Biochemist: The target is a cyclase from Actinomycetes: MIIARMAPADEHEVAAIFGSYDQTSMPHEIGVRSRSLFRFHELYVHLIEFDRPGPEAMKIAQSLPDFRRISEELRPYITAYDPNWQSPRDAMAQRFYHWTAAPEGVARPQAGGRR

The starting nanobody, numbered sequentially along its chain, is: QVQLVESGGGLVQPGGSLRLSCAASGFDPSESVDSAMGWFRQAPGQGLEAVAAQLYFFPFIYYADSVKGRFTISRDNSKNTLYLQMNSLRAEDTAVYYCAATRYGESRTPEGYDYWGQGTLVTVSS

Computed backbone of the complex, before any changes:
Amino acid sequence: MIIARMAPADEHEVAAIFGSYDQTSMPHEIGVRSRSLFRFHELYVHLIEFDRPGPEAMKIAQSLPDFRRISEELRPYITAYDPNWQSPRDAMAQRFYHWTAAPEGVARPQAGGRR
Amino acid sequence: QVQLVESGGGLVQPGGSLRLSCAASGFDPSESVDSAMGWFRQAPGQGLEAVAAQLYFFPFIYYADSVKGRFTISRDNSKNTLYLQMNSLRAEDTAVYYCAATRYGESRTPEGYDYWGQGTLVTVSS
């Protein structure tokens, strides 16, 4: 989950950028299961769920030409939340609790989450 | 084998503009999700100051407060070249400007950068 800043007026442009790339094969090649973008005032929240561990998904992503283009197109709209950021990891929310419901009629789900 | 070569420095009057270029060779930013490039400067008798930096795979850009609104960092990926557009120059912008690159993404401190250019002098004087 990525936390950043975005002006409220820019939400439609940011959604259009992701929407254009989500219509290609790129989300499937990376293993994106779902993408949700949230705004709360100037707070930008990007919830992305992968079908594989996050580091593996990012390795695939960096090999794809269009992945870099997303960042270039987002640059006018998305800024770091922490003004003292040093690395991309400083925008990553830390999960401190995770629970999943069991499928209907089966045992309790295993602990652990996707990253 | 990584080389960063700055150009575009020189003498300019206050209120003038310059565009710095940094041609990179042997540095492939796509090899790491954490890759970053940036500009640092050093005025006489002072330490290195981060001026501007950008991540390759993330949309985050840093500017020093002293240059916000006047300087713009940009990149031409086809030429593997980083730029710094400097507008409304002031005497206090006088410094040697360095291009730097890293695969670690620690983009705001000199210690976070592995590769450095030799610098280009910018003098702002009437």

Structural biologist: Every structure and effect described here comes from computational prediction rather than measurement.

Biochemist: Does P59Y, in the binder's CDR2, favour binding or disfavour it?

Structural biologist: The prediction disfavours it. Pro59 rests against target Leu74, Arg75 and Ile78, whereas the tyrosine variant cannot be placed reliably. The larger ring may not fit.

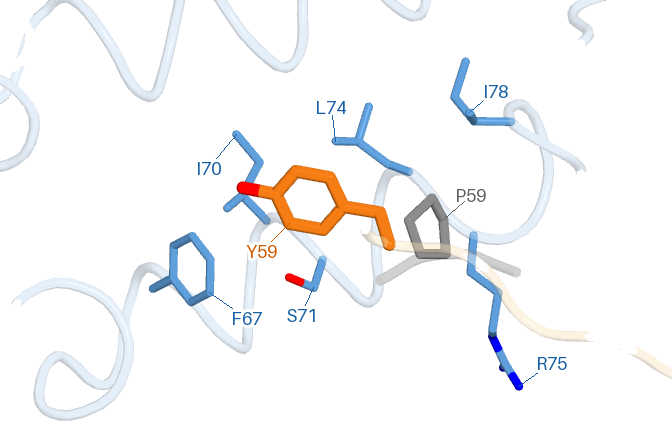
P59Y near target Leu74, Arg75 and Ile78, with the old side chain gray, the new one orange and target residues blue. The close-ups each come from a single predicted structure, whose polar contacts are dashed; only those that persist from model to model count as bonds in the text.

Biochemist: Would you expect L55D, also in CDR2, to help engage the target?

Structural biologist: No, it should hinder engagement. Leu55 lies against target Trp85 and Pro88, a nonpolar surface that probably suits a charge poorly. With aspartate, the binder's placement becomes uncertain.

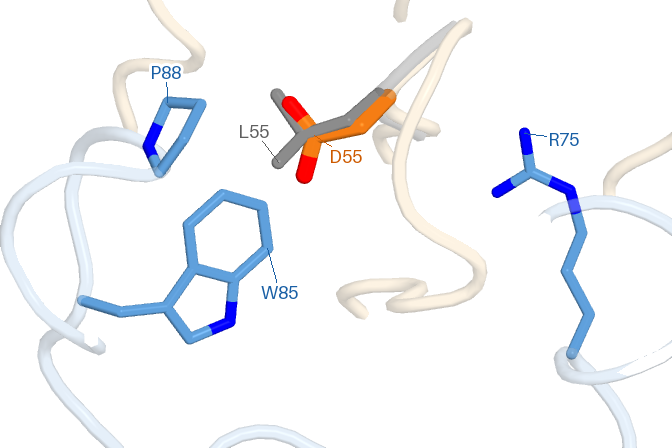
L55D overlaid on the parent's pose, near target Arg75, Trp85 and Pro88.

Biochemist: Say whether S107V, in CDR3, raises binding.

Structural biologist: It does, greatly, in the prediction, and this variant becomes the parent. Valine keeps serine's contact with target Trp85 and backbone hydrogen bond to Gln86, and adds packing against Gln86. Its branched, nonpolar side chain probably covers this loop better. Elsewhere, binder Ser30 gains a hydrogen bond to target Gln62 and binder Arg75 a salt bridge to target Glu72, while some contacts with target Arg68 go.

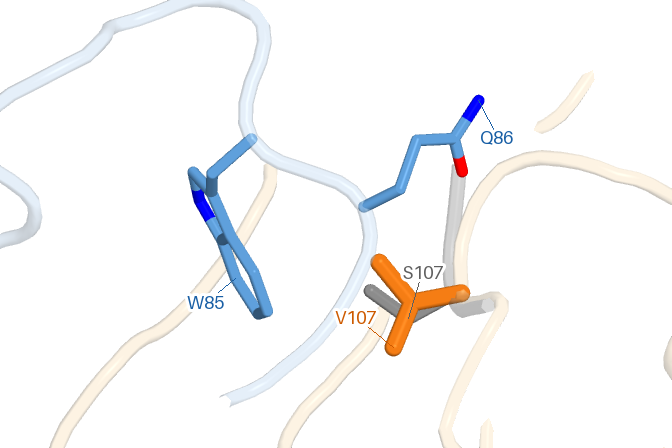
S107V beside target Trp85 and Gln86.

Biochemist: Is binding better after I61T/G112S, or not?

Structural biologist: Better, yes, as modelled, and both edits carry forward. In CDR2, Ile61 leans on target Arg75; threonine only grazes it, and binder Phe60 gains a backbone hydrogen bond to that arginine. Position 112 in CDR3 has no lasting target contact either way. Neither edit can be credited alone.

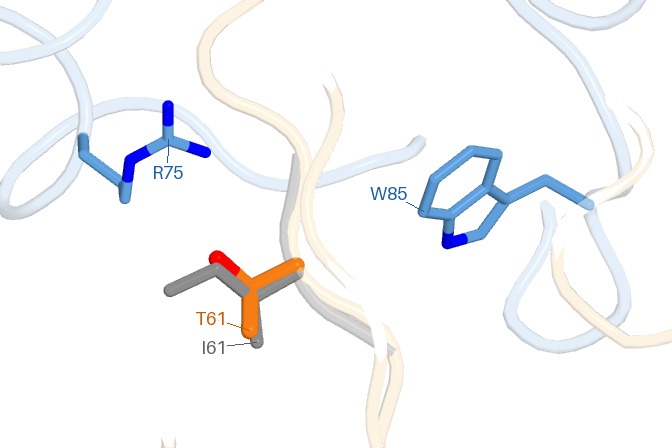
I61T beside target Arg75 and Trp85.

Biochemist: Does G105Y, in CDR3, improve binding, or is it a liability?

Structural biologist: It's a large predicted liability. Glycine skims target Gln86, Ser87 and Pro88, while tyrosine presses against Ser87 and Arg89. The added contact doesn't explain the loss; perhaps the loop needs glycine's flexibility.

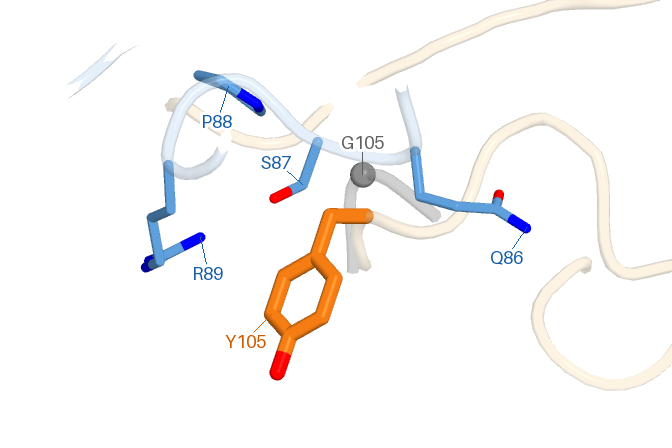
G105Y near target Gln86, Ser87, Pro88 and Arg89.

Biochemist: Does R108V give the target a stronger partner than the parent?

Structural biologist: No, a weaker one is predicted. Arg108 in CDR3 hydrogen-bonds to the backbone of target Asn84 and Trp85. Valine, short and nonpolar, cannot make those bonds and keeps only the packing against Gln86.

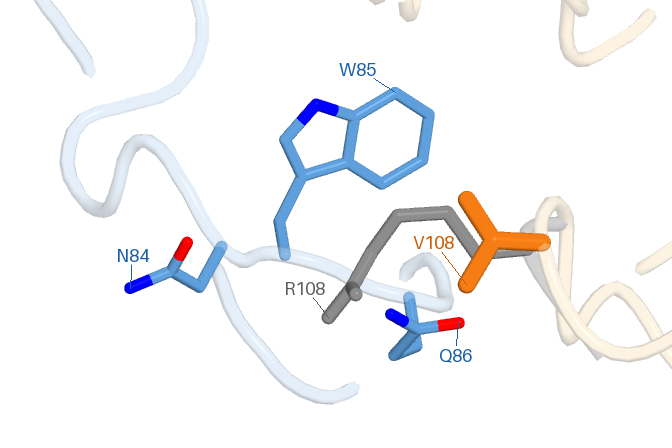
R108V beside target Asn84, Trp85 and Gln86.

Biochemist: Does S32G, in CDR1, favour binding or disfavour it?

Structural biologist: Neither, it seems from the prediction, so the parent stays. Serine and glycine both merely brush target Gln62.

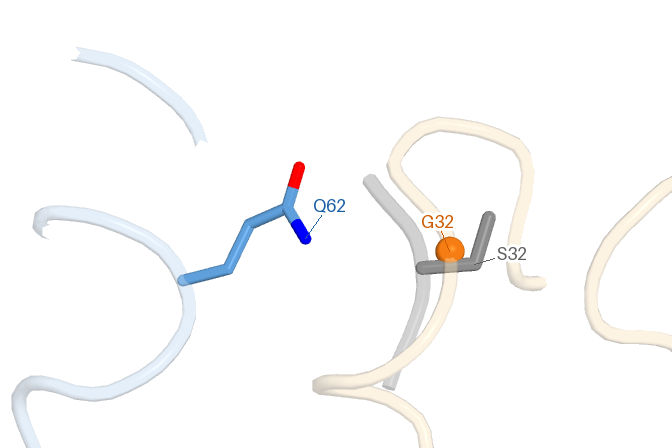
S32G near target Gln62.

Biochemist: Would you expect nearby S30L to help?

Structural biologist: No, it should hinder engagement. The backbone hydrogen bond to target Gln62 survives and leucine adds no packing, so the contacts leave this unexplained.

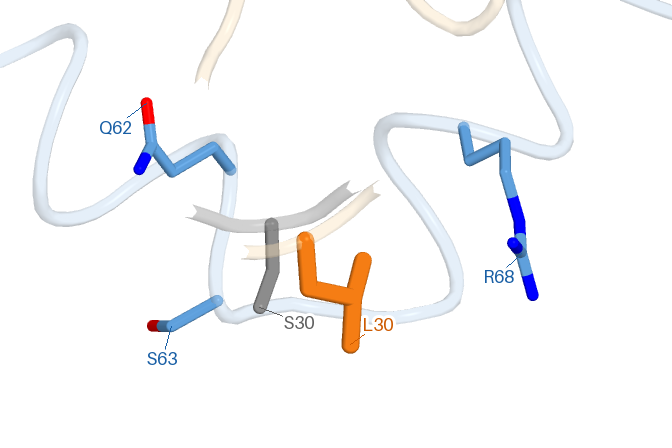
S30L near target Gln62, Ser63 and Arg68.

Biochemist: Say whether P59Y raises binding in the current parent.

Structural biologist: It doesn't; it sharply lowers predicted binding. Tyrosine meets target Leu74, Arg75 and Ile78 as proline does, but binder Phe58 loses its backbone hydrogen bond to target Ser71. Proline's compact, rigid ring may keep CDR2 in shape.

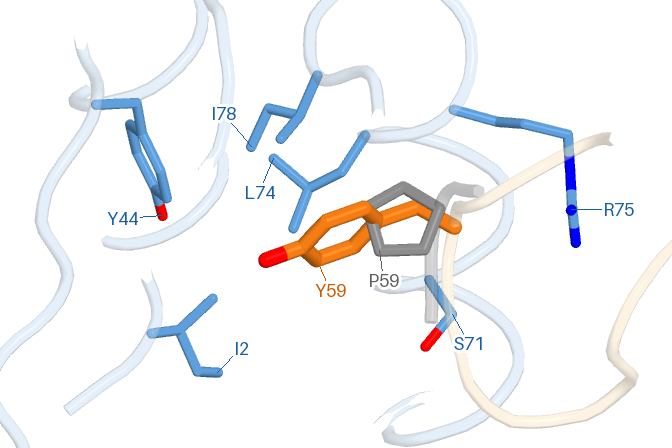
P59Y among target Ser71, Leu74, Arg75 and Ile78.

Biochemist: Is binding better after T61Y, or not?

Structural biologist: It's predicted to be worse. Tyrosine restores packing against target Arg75 and adds a backbone hydrogen bond with Trp85, but binder Phe60 loses its bond to that arginine. That bond is also absent with isoleucine, suggesting that bulk here disturbs the neighbouring backbone.

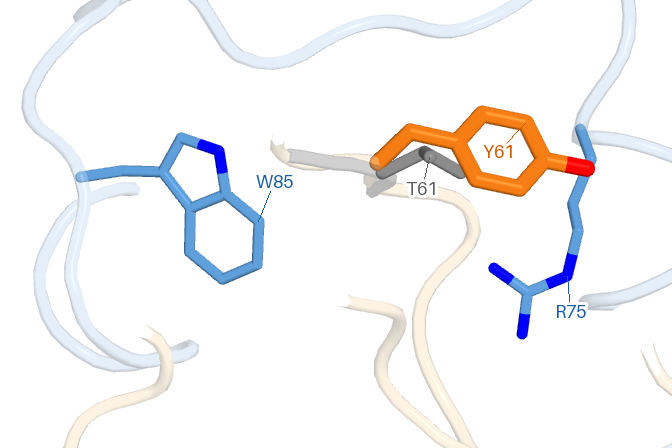
T61Y beside target Arg75 and Trp85.

Biochemist: Does F57H, in CDR2, improve binding, or is it a liability?

Structural biologist: It improves modelled binding and joins the parent. Like phenylalanine, histidine sits against target Gln62, Phe67 and Arg68, with a backbone hydrogen bond to Ser71. Binder Pro29 and Tyr56 now also contact target Arg68. A smaller, polar ring may suit this partly polar site.

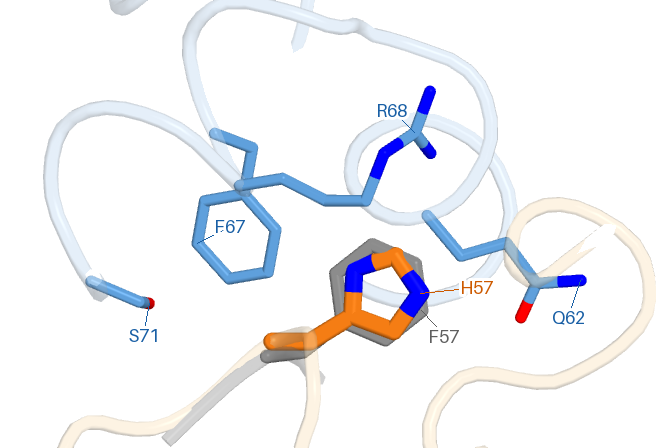
F57H among target Gln62, Phe67, Arg68 and Ser71.

Biochemist: Does D34G, in CDR1, give the target a stronger partner?

Structural biologist: No, a weaker one is expected. Asp34 forms a salt bridge with target Arg89 and rests on Pro88. Glycine loses the charge pairing and most of that contact, which plausibly explains the decline.

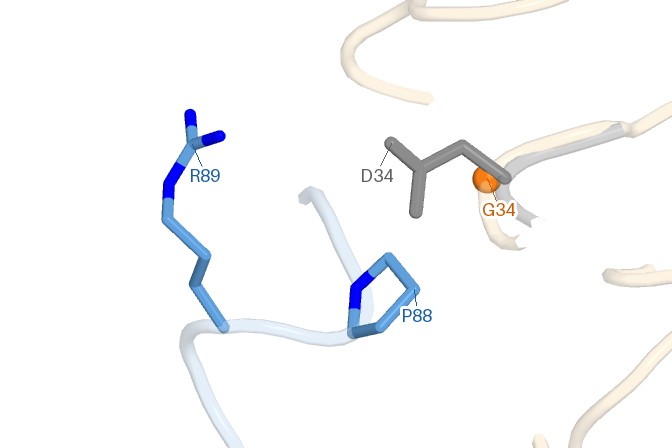
D34G beside target Pro88 and Arg89.

Biochemist: Does R108G/T109S favour binding or disfavour it?

Structural biologist: It disfavours it, as computed. Glycine gives up arginine's hydrogen bonds to the target backbone at Asn84 and Trp85, and serine loses threonine's bond to Gln86. Either loss could matter.

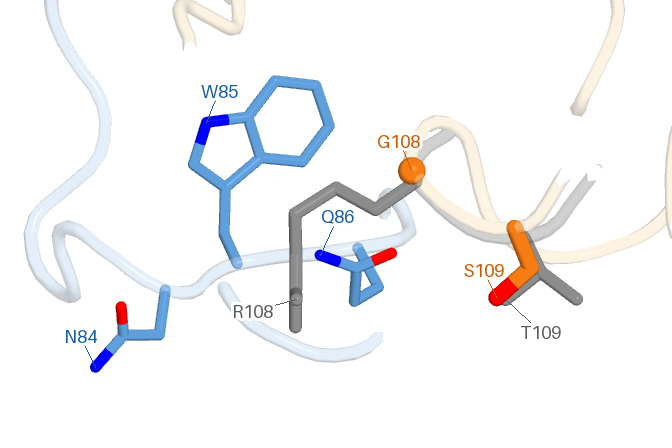
R108G/T109S near target Asn84, Trp85 and Gln86.

Biochemist: Would you expect L55W to help engagement?

Structural biologist: No, it should hinder it. Tryptophan retains contact with target Pro88 but trades Trp85 for Gln86 and Ser87. Binder Tyr62 and Val107 also lose their packing against Trp85, so the large ring seems to disrupt a cluster that leucine fits.

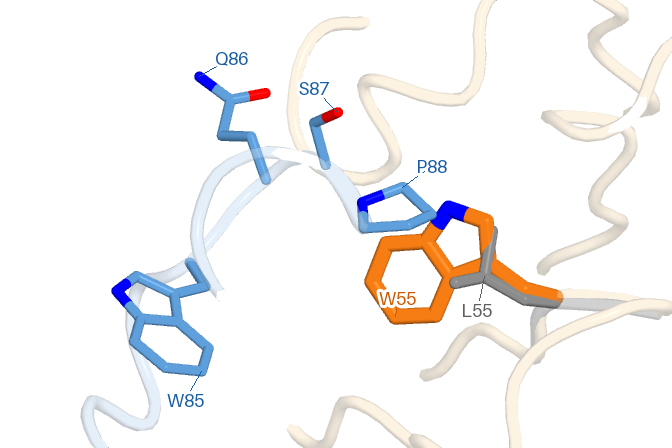
L55W near target Trp85, Gln86, Ser87 and Pro88.

Biochemist: Say whether S32G raises binding now that the parent carries His57.

Structural biologist: It doesn't; it lowers predicted binding. Both residues still only brush target Gln62, but this time binder Glu31 loses its backbone hydrogen bond to it. An edit's effect can apparently depend on the surrounding sequence.

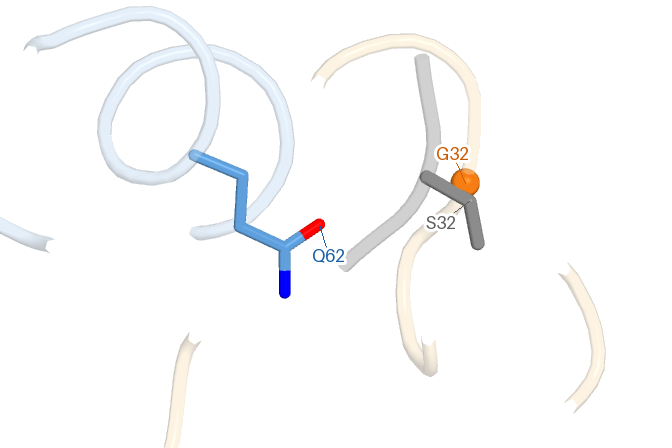
S32G beside target Gln62.

Biochemist: Is binding better after H57F/R108G, or not?

Structural biologist: It's worse in the prediction. Phenylalanine keeps histidine's contacts, but binder Pro29 leaves target Arg68, and glycine forfeits the bonds to target Asn84 and Trp85. Earlier single edits at these positions suggest both contribute.

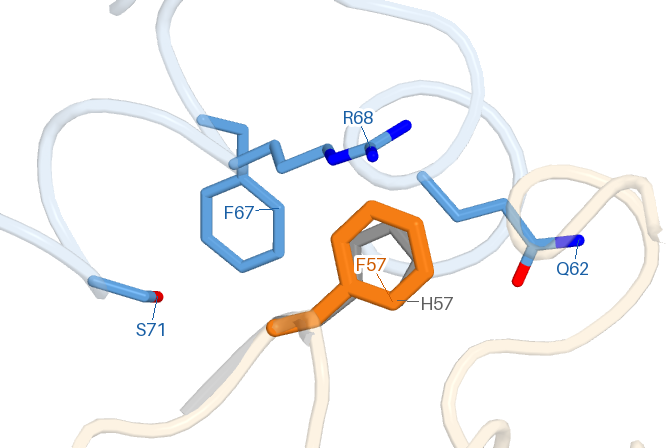
H57F among target Gln62, Phe67, Arg68 and Ser71.

Biochemist: Does Q54D/F60G, in CDR2, improve binding, or is it a liability?

Structural biologist: It's a severe predicted liability, leaving no dependable bound arrangement. In the parent, Gln54 contacts target Arg75, and Phe60 nestles among target Ala4, Thr79, Ala80, Trp85 and Ala91. Removing the ring probably empties that pocket, though the two edits' effects cannot be separated.

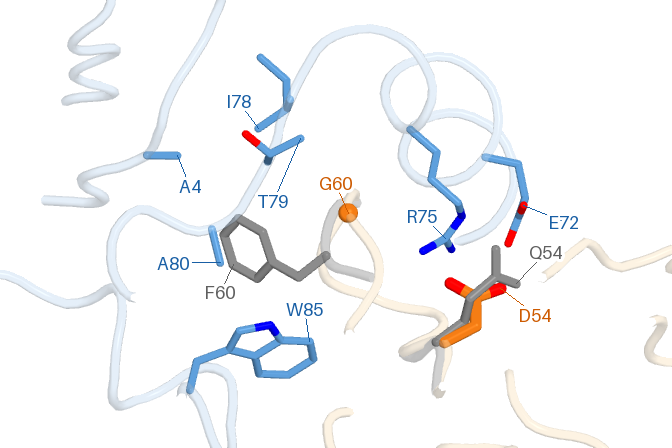
Q54D/F60G overlaid on the parent's pose, near target Ala4, Arg75, Thr79, Ala80 and Trp85.

Biochemist: Does H57S give the target a stronger partner than the parent?

Structural biologist: No, a weaker one, as modelled. Serine keeps the backbone bond to target Ser71 and contact with Phe67, but no longer reaches Gln62 or Arg68. Polarity without a ring's breadth seems insufficient.

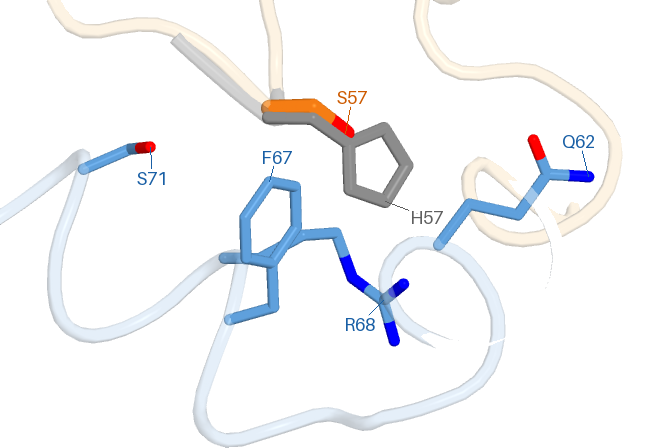
H57S among target Gln62, Phe67, Arg68 and Ser71.

Biochemist: Which design comes out best overall?

Structural biologist: The one carrying F57H/I61T/S107V/G112S, with a confidently modelled interface and far better predicted binding than the start: QVQLVESGGGLVQPGGSLRLSCAASGFDPSESVDSAMGWFRQAPGQGLEAVAAQLYHFPFTYYADSVKGRFTISRDNSKNTLYLQMNSLRAEDTAVYYCAATRYGEVRTPESYDYWGQGTLVTVSS

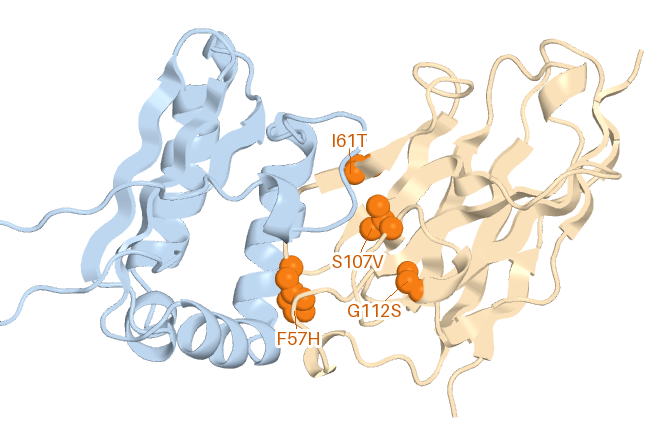
The final complex, with the target pale blue, the binder pale orange and side chains differing from the start as orange spheres.

Biochemist: What does this target want from a binder?

Structural biologist: The predictions favour a CDR2 fitted closely against the target's helical face and Trp85: a medium-sized nonpolar leucine at 55, histidine's polar ring at 57, proline at 59 and probably an aromatic Phe60 beside a small Thr61. In CDR3 they favour Val107 packing against target Trp85 and Gln86, and Arg108 reaching that loop's backbone. In CDR1 they favour acidic Asp34 opposite target Arg89, with serines kept at 30 and 32.

They disfavour aspartate or tryptophan at binder position 55, tyrosine at 59, 61 or 105, and trimming the side chains at 34, 57 or 108. Preserving backbone hydrogen bonds appears to matter more than adding contact through bulk.